# Substitutions in a minibinder against a lineage-specific thermal regulator

The target was the lineage-specific thermal regulator protein from Planctomycetaceae.

Target sequence: MTDKTSEKASIDKFDSQLMRGSLDLMILAVLDRDRQYGYSILQELRDASAEKVDLKAGTLYPILHRLEAEKLIRSKWDESTGRKRKWYELTKAGHKRLQQQAQTWHAYVNCIQSLLPPSLAQPLPAT

Starting binder: SEEKLIEILKAAYRAIEEGATEEELFDFFEMAMEFIYAGVDNEELFDRVIELGELIRRVARRRRQ

Predicted starting complex, target first:
């Protein structure tokens, strides 16, 4: 029996799921607003995070490919703008996955909020 | 095909010399990666596609500043 592993596995399960799914959640959320070209997804993440989420193309594209292989997104080549590029769109399964991941994220946040001291659990007032 | 991937890479590097935007280079990278995932199994070409992906950010930074 591995006591450290058991307790660390519970915390690591939330951290691991958050780490693995945080980019998925962000990308699915961007696509929930409207279909996007691949570069537009990079720009949306950059803009929404005040440039704290600044993915390389080599990081983003494998995630998009995996999400498409899992049938959570679909893509289509588009030449209407004079050059060939892909747009991406959520599938019905992608919308469900986004819902599930958002619920998991909210549960994680609620857990933290329940454990924080009251002075840290309240949002700061807008300045 | 491997030959198509080589054509895409040559076009991408010519586009860099001609002042392509970050968005245009992403679109080249996207096309190249499709051939990699379709099964083109050539280590040198794979490395060149990865290098293109890395280069996109460096080109954008130089042109902004």
């Amino acid at each position: 029996m591995t006591d450290k592993t058991s307790e660390k596995a519970s915390i690591d399960k939330f951290d691991s799921q958050l780490m693995r799914g945080s980019l998925d959640l962000m990308i699915l959320a961007v696509l929930d607003r409207d279909r996007q070209y691949g570069y537009s997804i990079l720009q949306e993440l950059r803009d929404a995070s005040a440039e704290k989420v600044d993915l390389k193309a080599g990081t983003l594209y494998p995630i998009l490919h995996r999400l498409e292989a899992e049938k959570l997104i679909r893509s289509k080549w588009d030449e209407s703008t004079g050059r060939k590029r892909k747009w991406y769109e959520l599938t019905k399964a992608g919308h469900k996955r986004l819902q599930q991941q958002a619920q998991t994220w909210h549960a994680y946040v609620n857990c933290i909020q329940s454990l924080l001291p009251p002075s840290l659990a309240q949002p700061l007032p807008a300045t | 095909s491997e030959e198509k991937l080589i054509e895409i890479l040559k076009a991408a590097y010519r586009a860099i010399e001609e002042g392509a935007t970050e968005e245009e280079l992403f679109d080249f990278f996207e096309m190249a990666m499709e051939f990699i995932y379709a099964g083109v199994d050539n280590e040198e070409l794979f490395d060149r596609v990865i290098e293109l992906g890395e280069l996109i950010r460096r080109v954008a930074r130089r042109r902004r500043q």

All structures and binding changes were computed predictions, not laboratory measurements.

## Glu22Arg + Phe26His

The Glu22Arg + Phe26His mutant showed greatly diminished predicted binding. In the binder's second helix, Glu22 had hydrogen-bonded to target Tyr39 and paired with Arg46, while Phe26 had rested against Gly38, Tyr39, Leu42, Ala57 and Leu60. The variant could not be placed reliably. Charge repulsion and a polar ring in a largely nonpolar patch were both plausible causes.

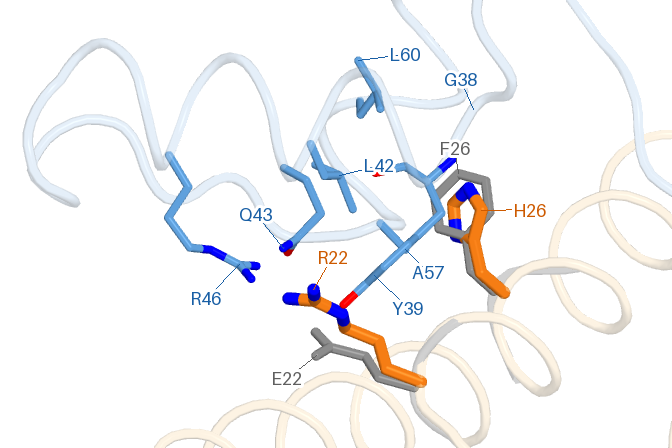
Glu22Arg + Phe26His overlaid on the earlier pose near target Tyr39, Leu42 and Arg46, with old side chains gray, new ones orange and target residues blue. The close-ups each come from a single predicted structure, whose polar contacts are dashed; only those that persist from model to model count as bonds in the text.

## Phe29Tyr + Glu51Asp

Predicted binding under Phe29Tyr + Glu51Asp was severely impaired. Phe29, in the second helix, had touched target Ala57 and Gly58, but tyrosine kept only Ala57. Binder Glu30 also lost its packing and backbone hydrogen bond with target Lys86. Position 51, in the third helix, made no lasting contact either way, so suspicion fell mainly on the added hydroxyl.

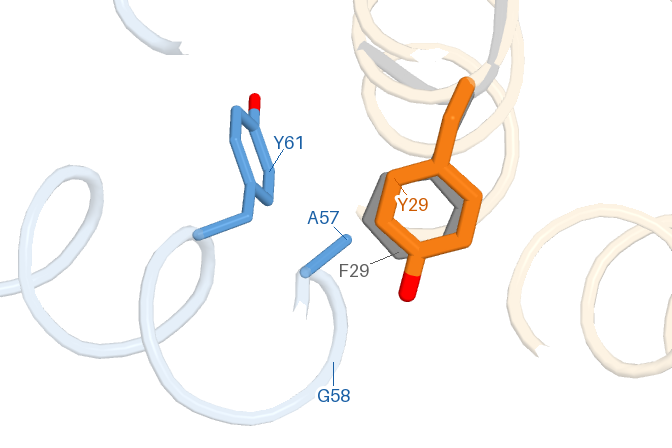
Phe29Tyr beside target Ala57, Gly58 and Tyr61.

## Glu22Ile + Asp27Trp

Owing to Glu22Ile + Asp27Trp, the modelled complex weakened sharply, and no dependable pose emerged. Asp27 had lain against target Arg83 and Arg85, forming a salt bridge with the former. The variant replaced two acids facing arginines with hydrophobic groups, probably sacrificing charge complementarity.

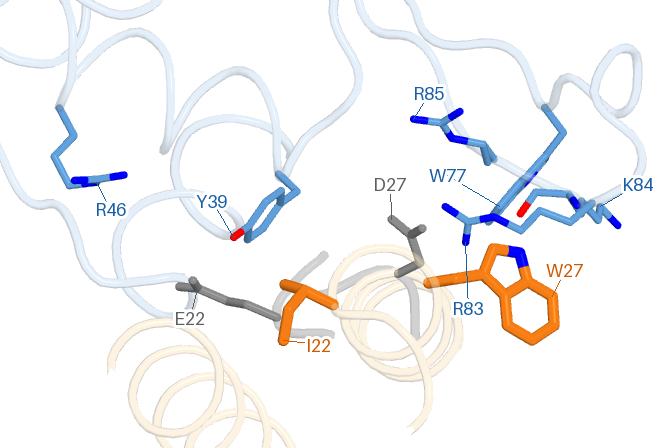
Asp27Trp + Glu22Ile with target Tyr39, Arg46, Arg83 and Arg85.

## Asp27Glu + Phe29Leu

Next to the best design so far, still the starting binder, Asp27Glu + Phe29Leu was predicted to bind far worse. The longer acid bridged both target Arg83 and Arg85, and binder Tyr37 gained contact with target Pro62. Leu29, however, lost target Gly58, suggesting that a flat ring covered this surface better than a branched chain.

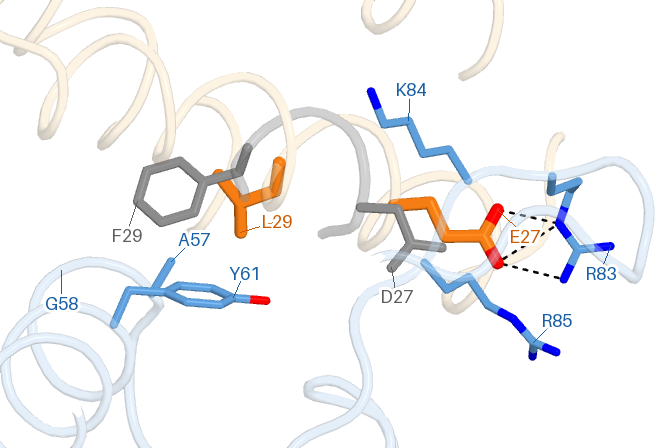
Asp27Glu + Phe29Leu with target Ala57, Gly58, Arg83 and Arg85.

## Asp27Glu + Tyr37Phe

Predicted affinity for the Asp27Glu + Tyr37Phe variant went down. Glu27 again bridged both arginines, and Phe37, late in the second helix, retained tyrosine's contacts with target Tyr61 and His65. Binder Phe26 lost target Leu60. These small shifts did not clearly explain the decline, but an extra salt bridge evidently guaranteed no gain.

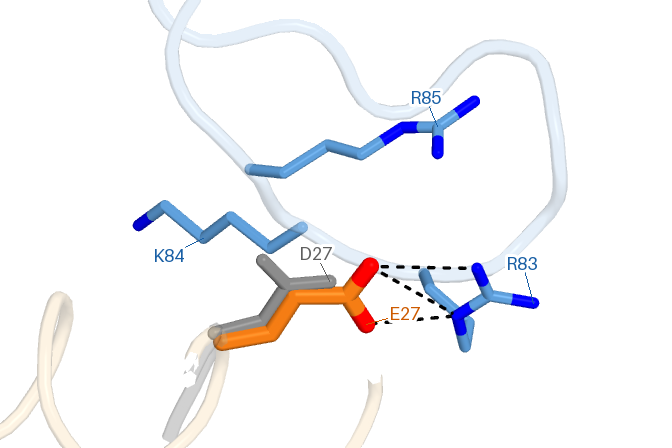
Asp27Glu beside target Arg83, Lys84 and Arg85.

## Phe26Tyr + Arg57Asp

The Phe26Tyr + Arg57Asp mutant showed enhanced predicted binding and became the best design so far. Tyr26 kept target Tyr39, Leu42 and Ala57 but released Gly38 and Leu60. In the third helix, Arg57 had bonded to target Asp54 and the Leu55 backbone. Asp57 instead lay against target Lys56 and hydrogen-bonded to the Ala57 backbone, while binder Arg64 gained a salt bridge to Asp54 and packing against Arg46.

Binder Met31 lost target Lys84, Met33 lost Tyr61, and Glu34 lost its hydrogen bond to Tyr61. Placing an acid beside Lys56 may have outweighed these losses, although neither substitution was tested alone.

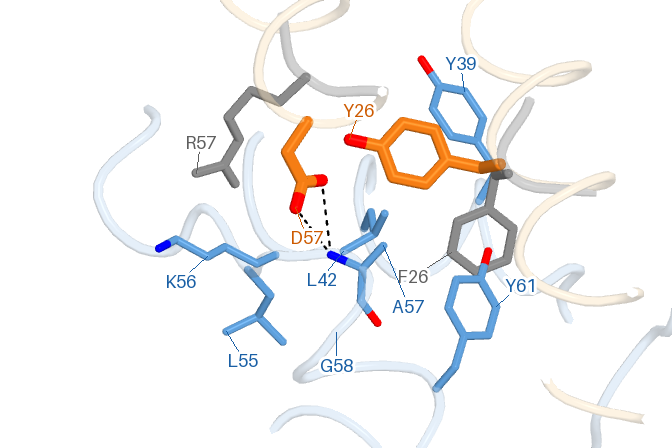
Phe26Tyr + Arg57Asp with target Tyr39, Leu42, Lys56 and Ala57.

## Glu23Arg + Tyr26Phe

Predicted binding under Glu23Arg + Tyr26Phe was strongly impaired. Restoring Phe26 recovered target Gly38 and Leu60, and the lost contacts of binder residues 31, 33 and 34 returned, though Glu34 stopped packing against target Lys86. Arg23 hydrogen-bonded to target Ser40, but gave up glutamate's salt bridges to Arg83 and Arg85 and brought positive charge near Arg85. That reversal was the likelier liability.

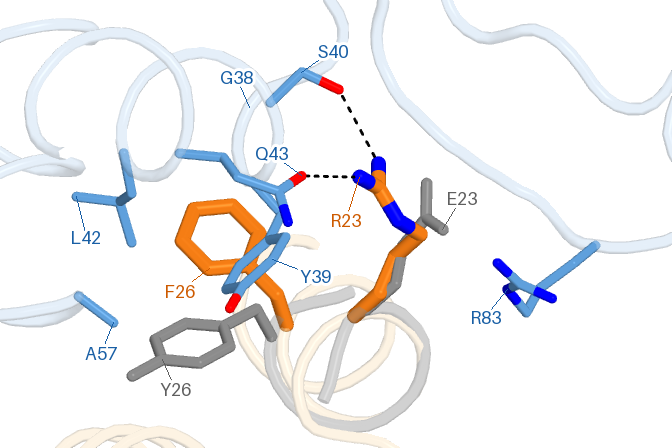
Tyr26Phe + Glu23Arg with target Tyr39, Ser40, Leu42 and Arg83.

## Phe29His + Tyr37Phe

Owing to Phe29His + Tyr37Phe, the modelled complex weakened. In the best design so far, Phe29 touched target Ala57, Gly58 and Tyr61, and Tyr37 touched only His65. Phe37 and binder Met33 both gained target Tyr61 and Pro62, and the Tyr26 backbone hydrogen-bonded to Tyr61. Yet His29 lost Gly58, as tyrosine and leucine had, which suggested that this contact mattered.

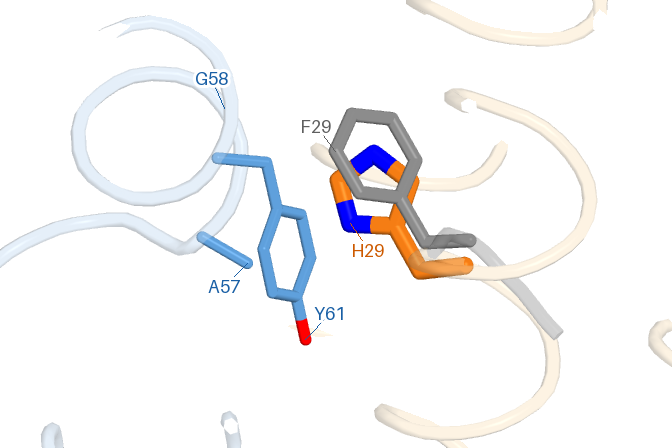
Phe29His beside target Ala57, Gly58 and Tyr61.

## Met31Lys + Tyr37Ser

Next to the best design so far, Met31Lys + Tyr37Ser was predicted to bind much worse, and its placement was uncertain. Met31 had leaned on target Trp77, and Tyr37 on His65. Lysine added charge near a basic stretch of the target and serine removed a ring, so both probably eroded nonpolar packing.

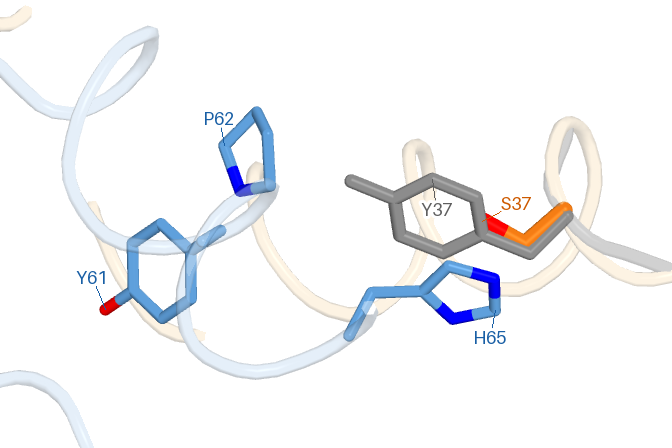
Tyr37Ser overlaid on the earlier pose near target Tyr61, Pro62 and His65.

## Glu34Ser + Tyr37Thr

Predicted affinity for the Glu34Ser + Tyr37Thr variant fell steeply. Ser34 still touched target Trp77 but lost glutamate's packing and salt bridge with Lys86. Thr37 retained target His65, while binder Phe29 slipped off Gly58. The shorter side chains apparently supplied too little charge and surface.

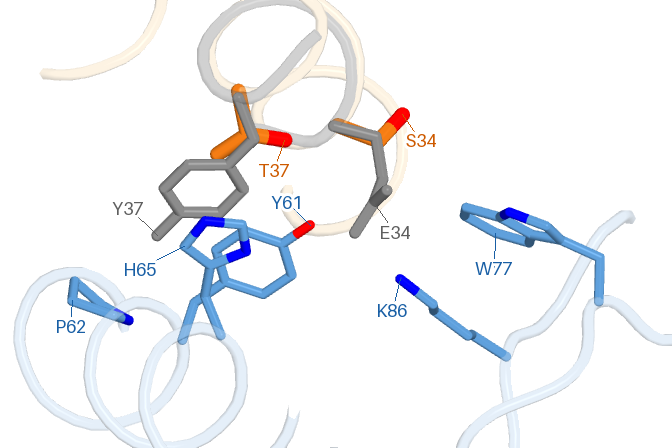
Glu34Ser + Tyr37Thr with target His65, Trp77 and Lys86.

## Asp27Gln + Glu34Tyr

The Asp27Gln + Glu34Tyr mutant showed much diminished predicted binding, with no trustworthy pose. The original acids had paired with target Arg83 and Lys86, respectively. Neutral replacements could offer hydrogen bonds but no salt bridges, a likely cost on this basic surface.

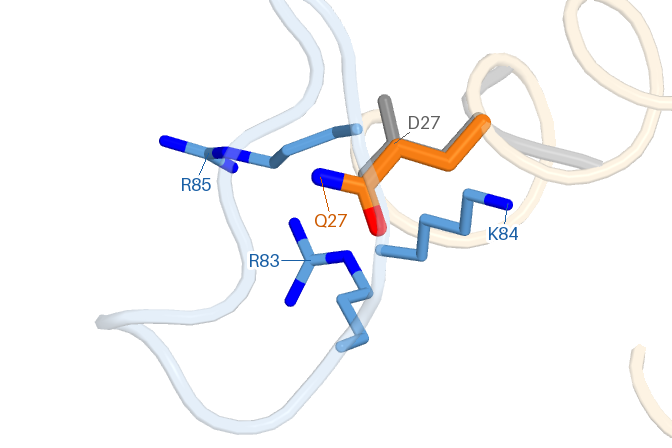
Asp27Gln overlaid on the earlier pose near target Arg83, Lys84 and Arg85.

## Phe29Tyr + Asp57Arg

Predicted binding under Phe29Tyr + Asp57Arg was heavily impaired, and the binder found no reliable position. Tyr29 again added a hydroxyl where phenylalanine had covered target Gly58, while Arg57 removed the acid beside target Lys56. Because the starting binder had docked with Arg57, arginine alone seemed an incomplete explanation.

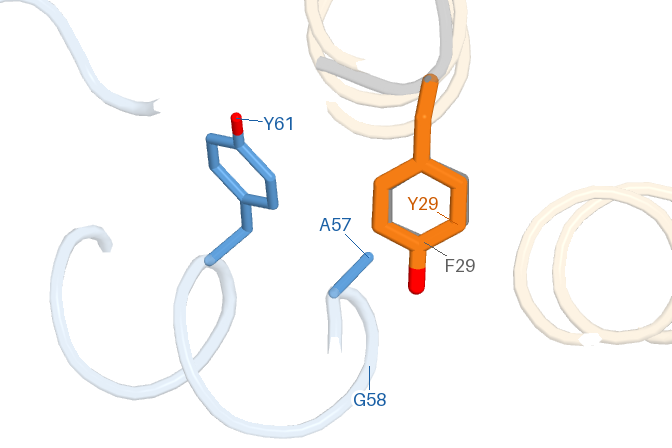
Phe29Tyr overlaid on the earlier pose near target Ala57, Gly58 and Tyr61.

## Glu30Ser + Arg61Lys

Owing to Glu30Ser + Arg61Lys, the modelled complex weakened greatly. Glu30, midway along the second helix, had touched target Tyr61, Lys86 and Tyr88 and hydrogen-bonded to Tyr88. Serine reached only Tyr61. In the third helix, lysine lost the salt bridge and backbone hydrogen bond that binder Arg61 had made with target Asp54, so retaining the charge did not preserve the contact. Binder Glu23 also lost its bridge to target Arg83.

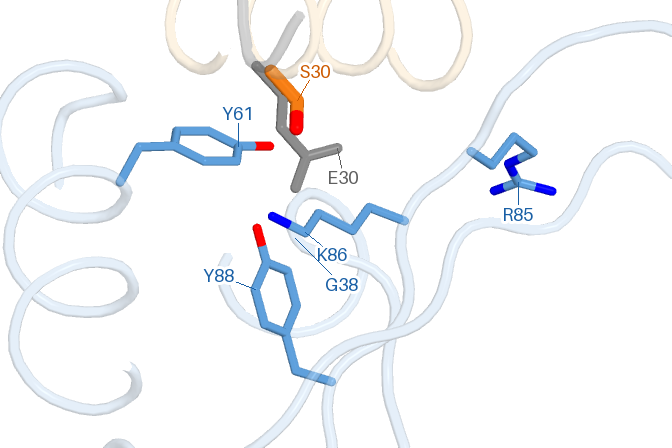
Glu30Ser with target Tyr61, Lys86 and Tyr88.

## Glu23Arg + Glu34Arg

Next to the best design so far, Glu23Arg + Glu34Arg was predicted to bind far worse and yielded no credible pose. Glu23 had paired with target Arg83 and Arg85, and Glu34 with Lys86. Reversing both charges presumably turned attraction into repulsion.

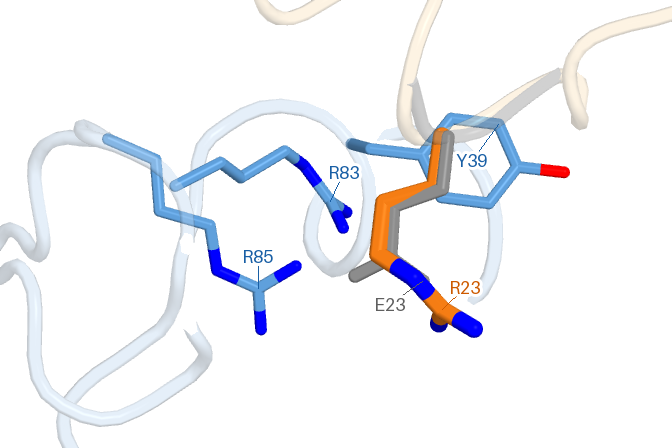
Glu23Arg overlaid on the earlier pose near target Tyr39, Arg83 and Arg85.

## Glu22Val + Asp57Glu

Predicted affinity for the Glu22Val + Asp57Glu variant dropped sharply, leaving the pose unresolved. Valine could not reproduce Glu22's hydrogen bond to target Tyr39 and, like arginine and isoleucine before it, removed the negative charge. Glu57 kept its charge, but its extra length may have disturbed the fit against target Lys56 and the Ala57 backbone.

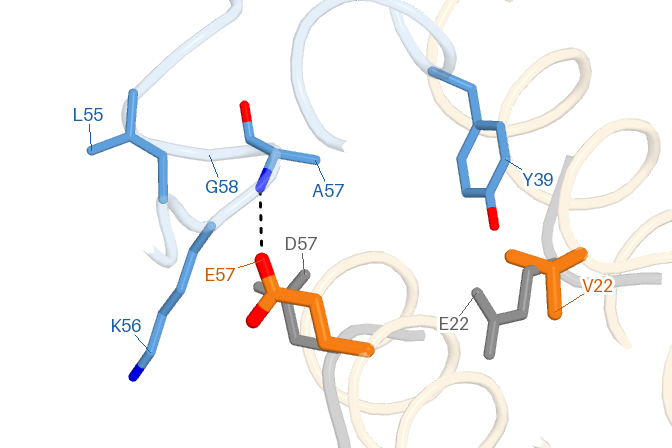
Asp57Glu + Glu22Val with target Tyr39, Lys56 and Ala57.

## Glu22Asp + Tyr37Phe

The Glu22Asp + Tyr37Phe mutant showed enhanced predicted binding and was carried forward. Asp22 stayed against target Tyr39 without the hydrogen bond, suggesting that charge mattered more than that bond. Phe37 extended from target His65 to Tyr61 and Pro62. Binder Met33 also gained Pro62, while Glu34 lost its packing against target Lys86 but kept the salt bridge. Broader nonpolar contact may have helped, but Tyr37Phe had also appeared in two declines and could not be credited alone.

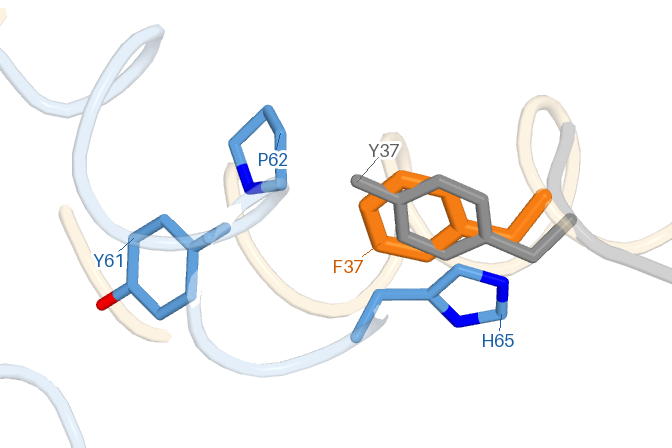
Tyr37Phe beside target Tyr61, Pro62 and His65.

## Final design

The best design overall combined Glu22Asp + Phe26Tyr + Tyr37Phe + Arg57Asp. It was predicted to bind far better than the starting binder, with a confidently modelled interface.

Final binder: SEEKLIEILKAAYRAIEEGATDEELYDFFEMAMEFIFAGVDNEELFDRVIELGELIDRVARRRRQ

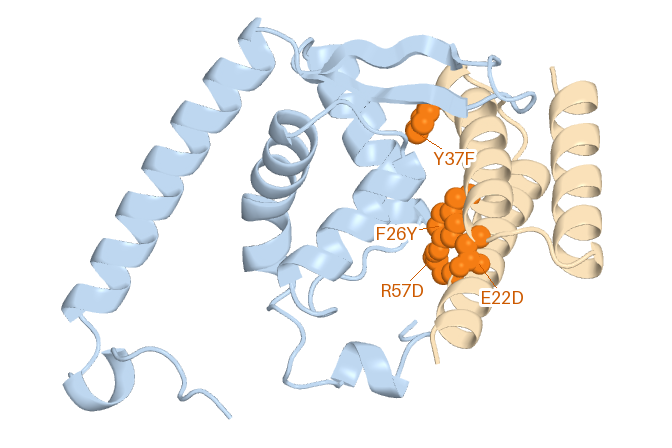
The final complex, with the target pale blue, the binder pale orange and side chains that differ from the start as orange spheres.

## What the predictions favored

Because substitutions came in pairs, these preferences were inferences. The predictions favored a second helix combining acids with aromatic rings. Its acids were Asp22 by target Tyr39, Glu23 and Asp27 facing Arg83 and its neighbor Arg85, Glu30 reaching Tyr88, and Glu34 paired with Lys86. Nonpolar contact came from Tyr26 on target Tyr39, Leu42 and Ala57, Phe29 over Gly58, Met31 on Trp77, and Met33 with Phe37 around Pro62. In the third helix, they favored a short acid at 57 beside target Lys56, with Arg61 and Arg64 paired to target Asp54.

The changes to avoid were neutralizing or reversing the interface acids, lengthening Asp27 or Asp57, replacing Phe29, shortening Arg61 to lysine, and putting small polar residues at 37. Added contacts alone did not reliably signal stronger predicted binding.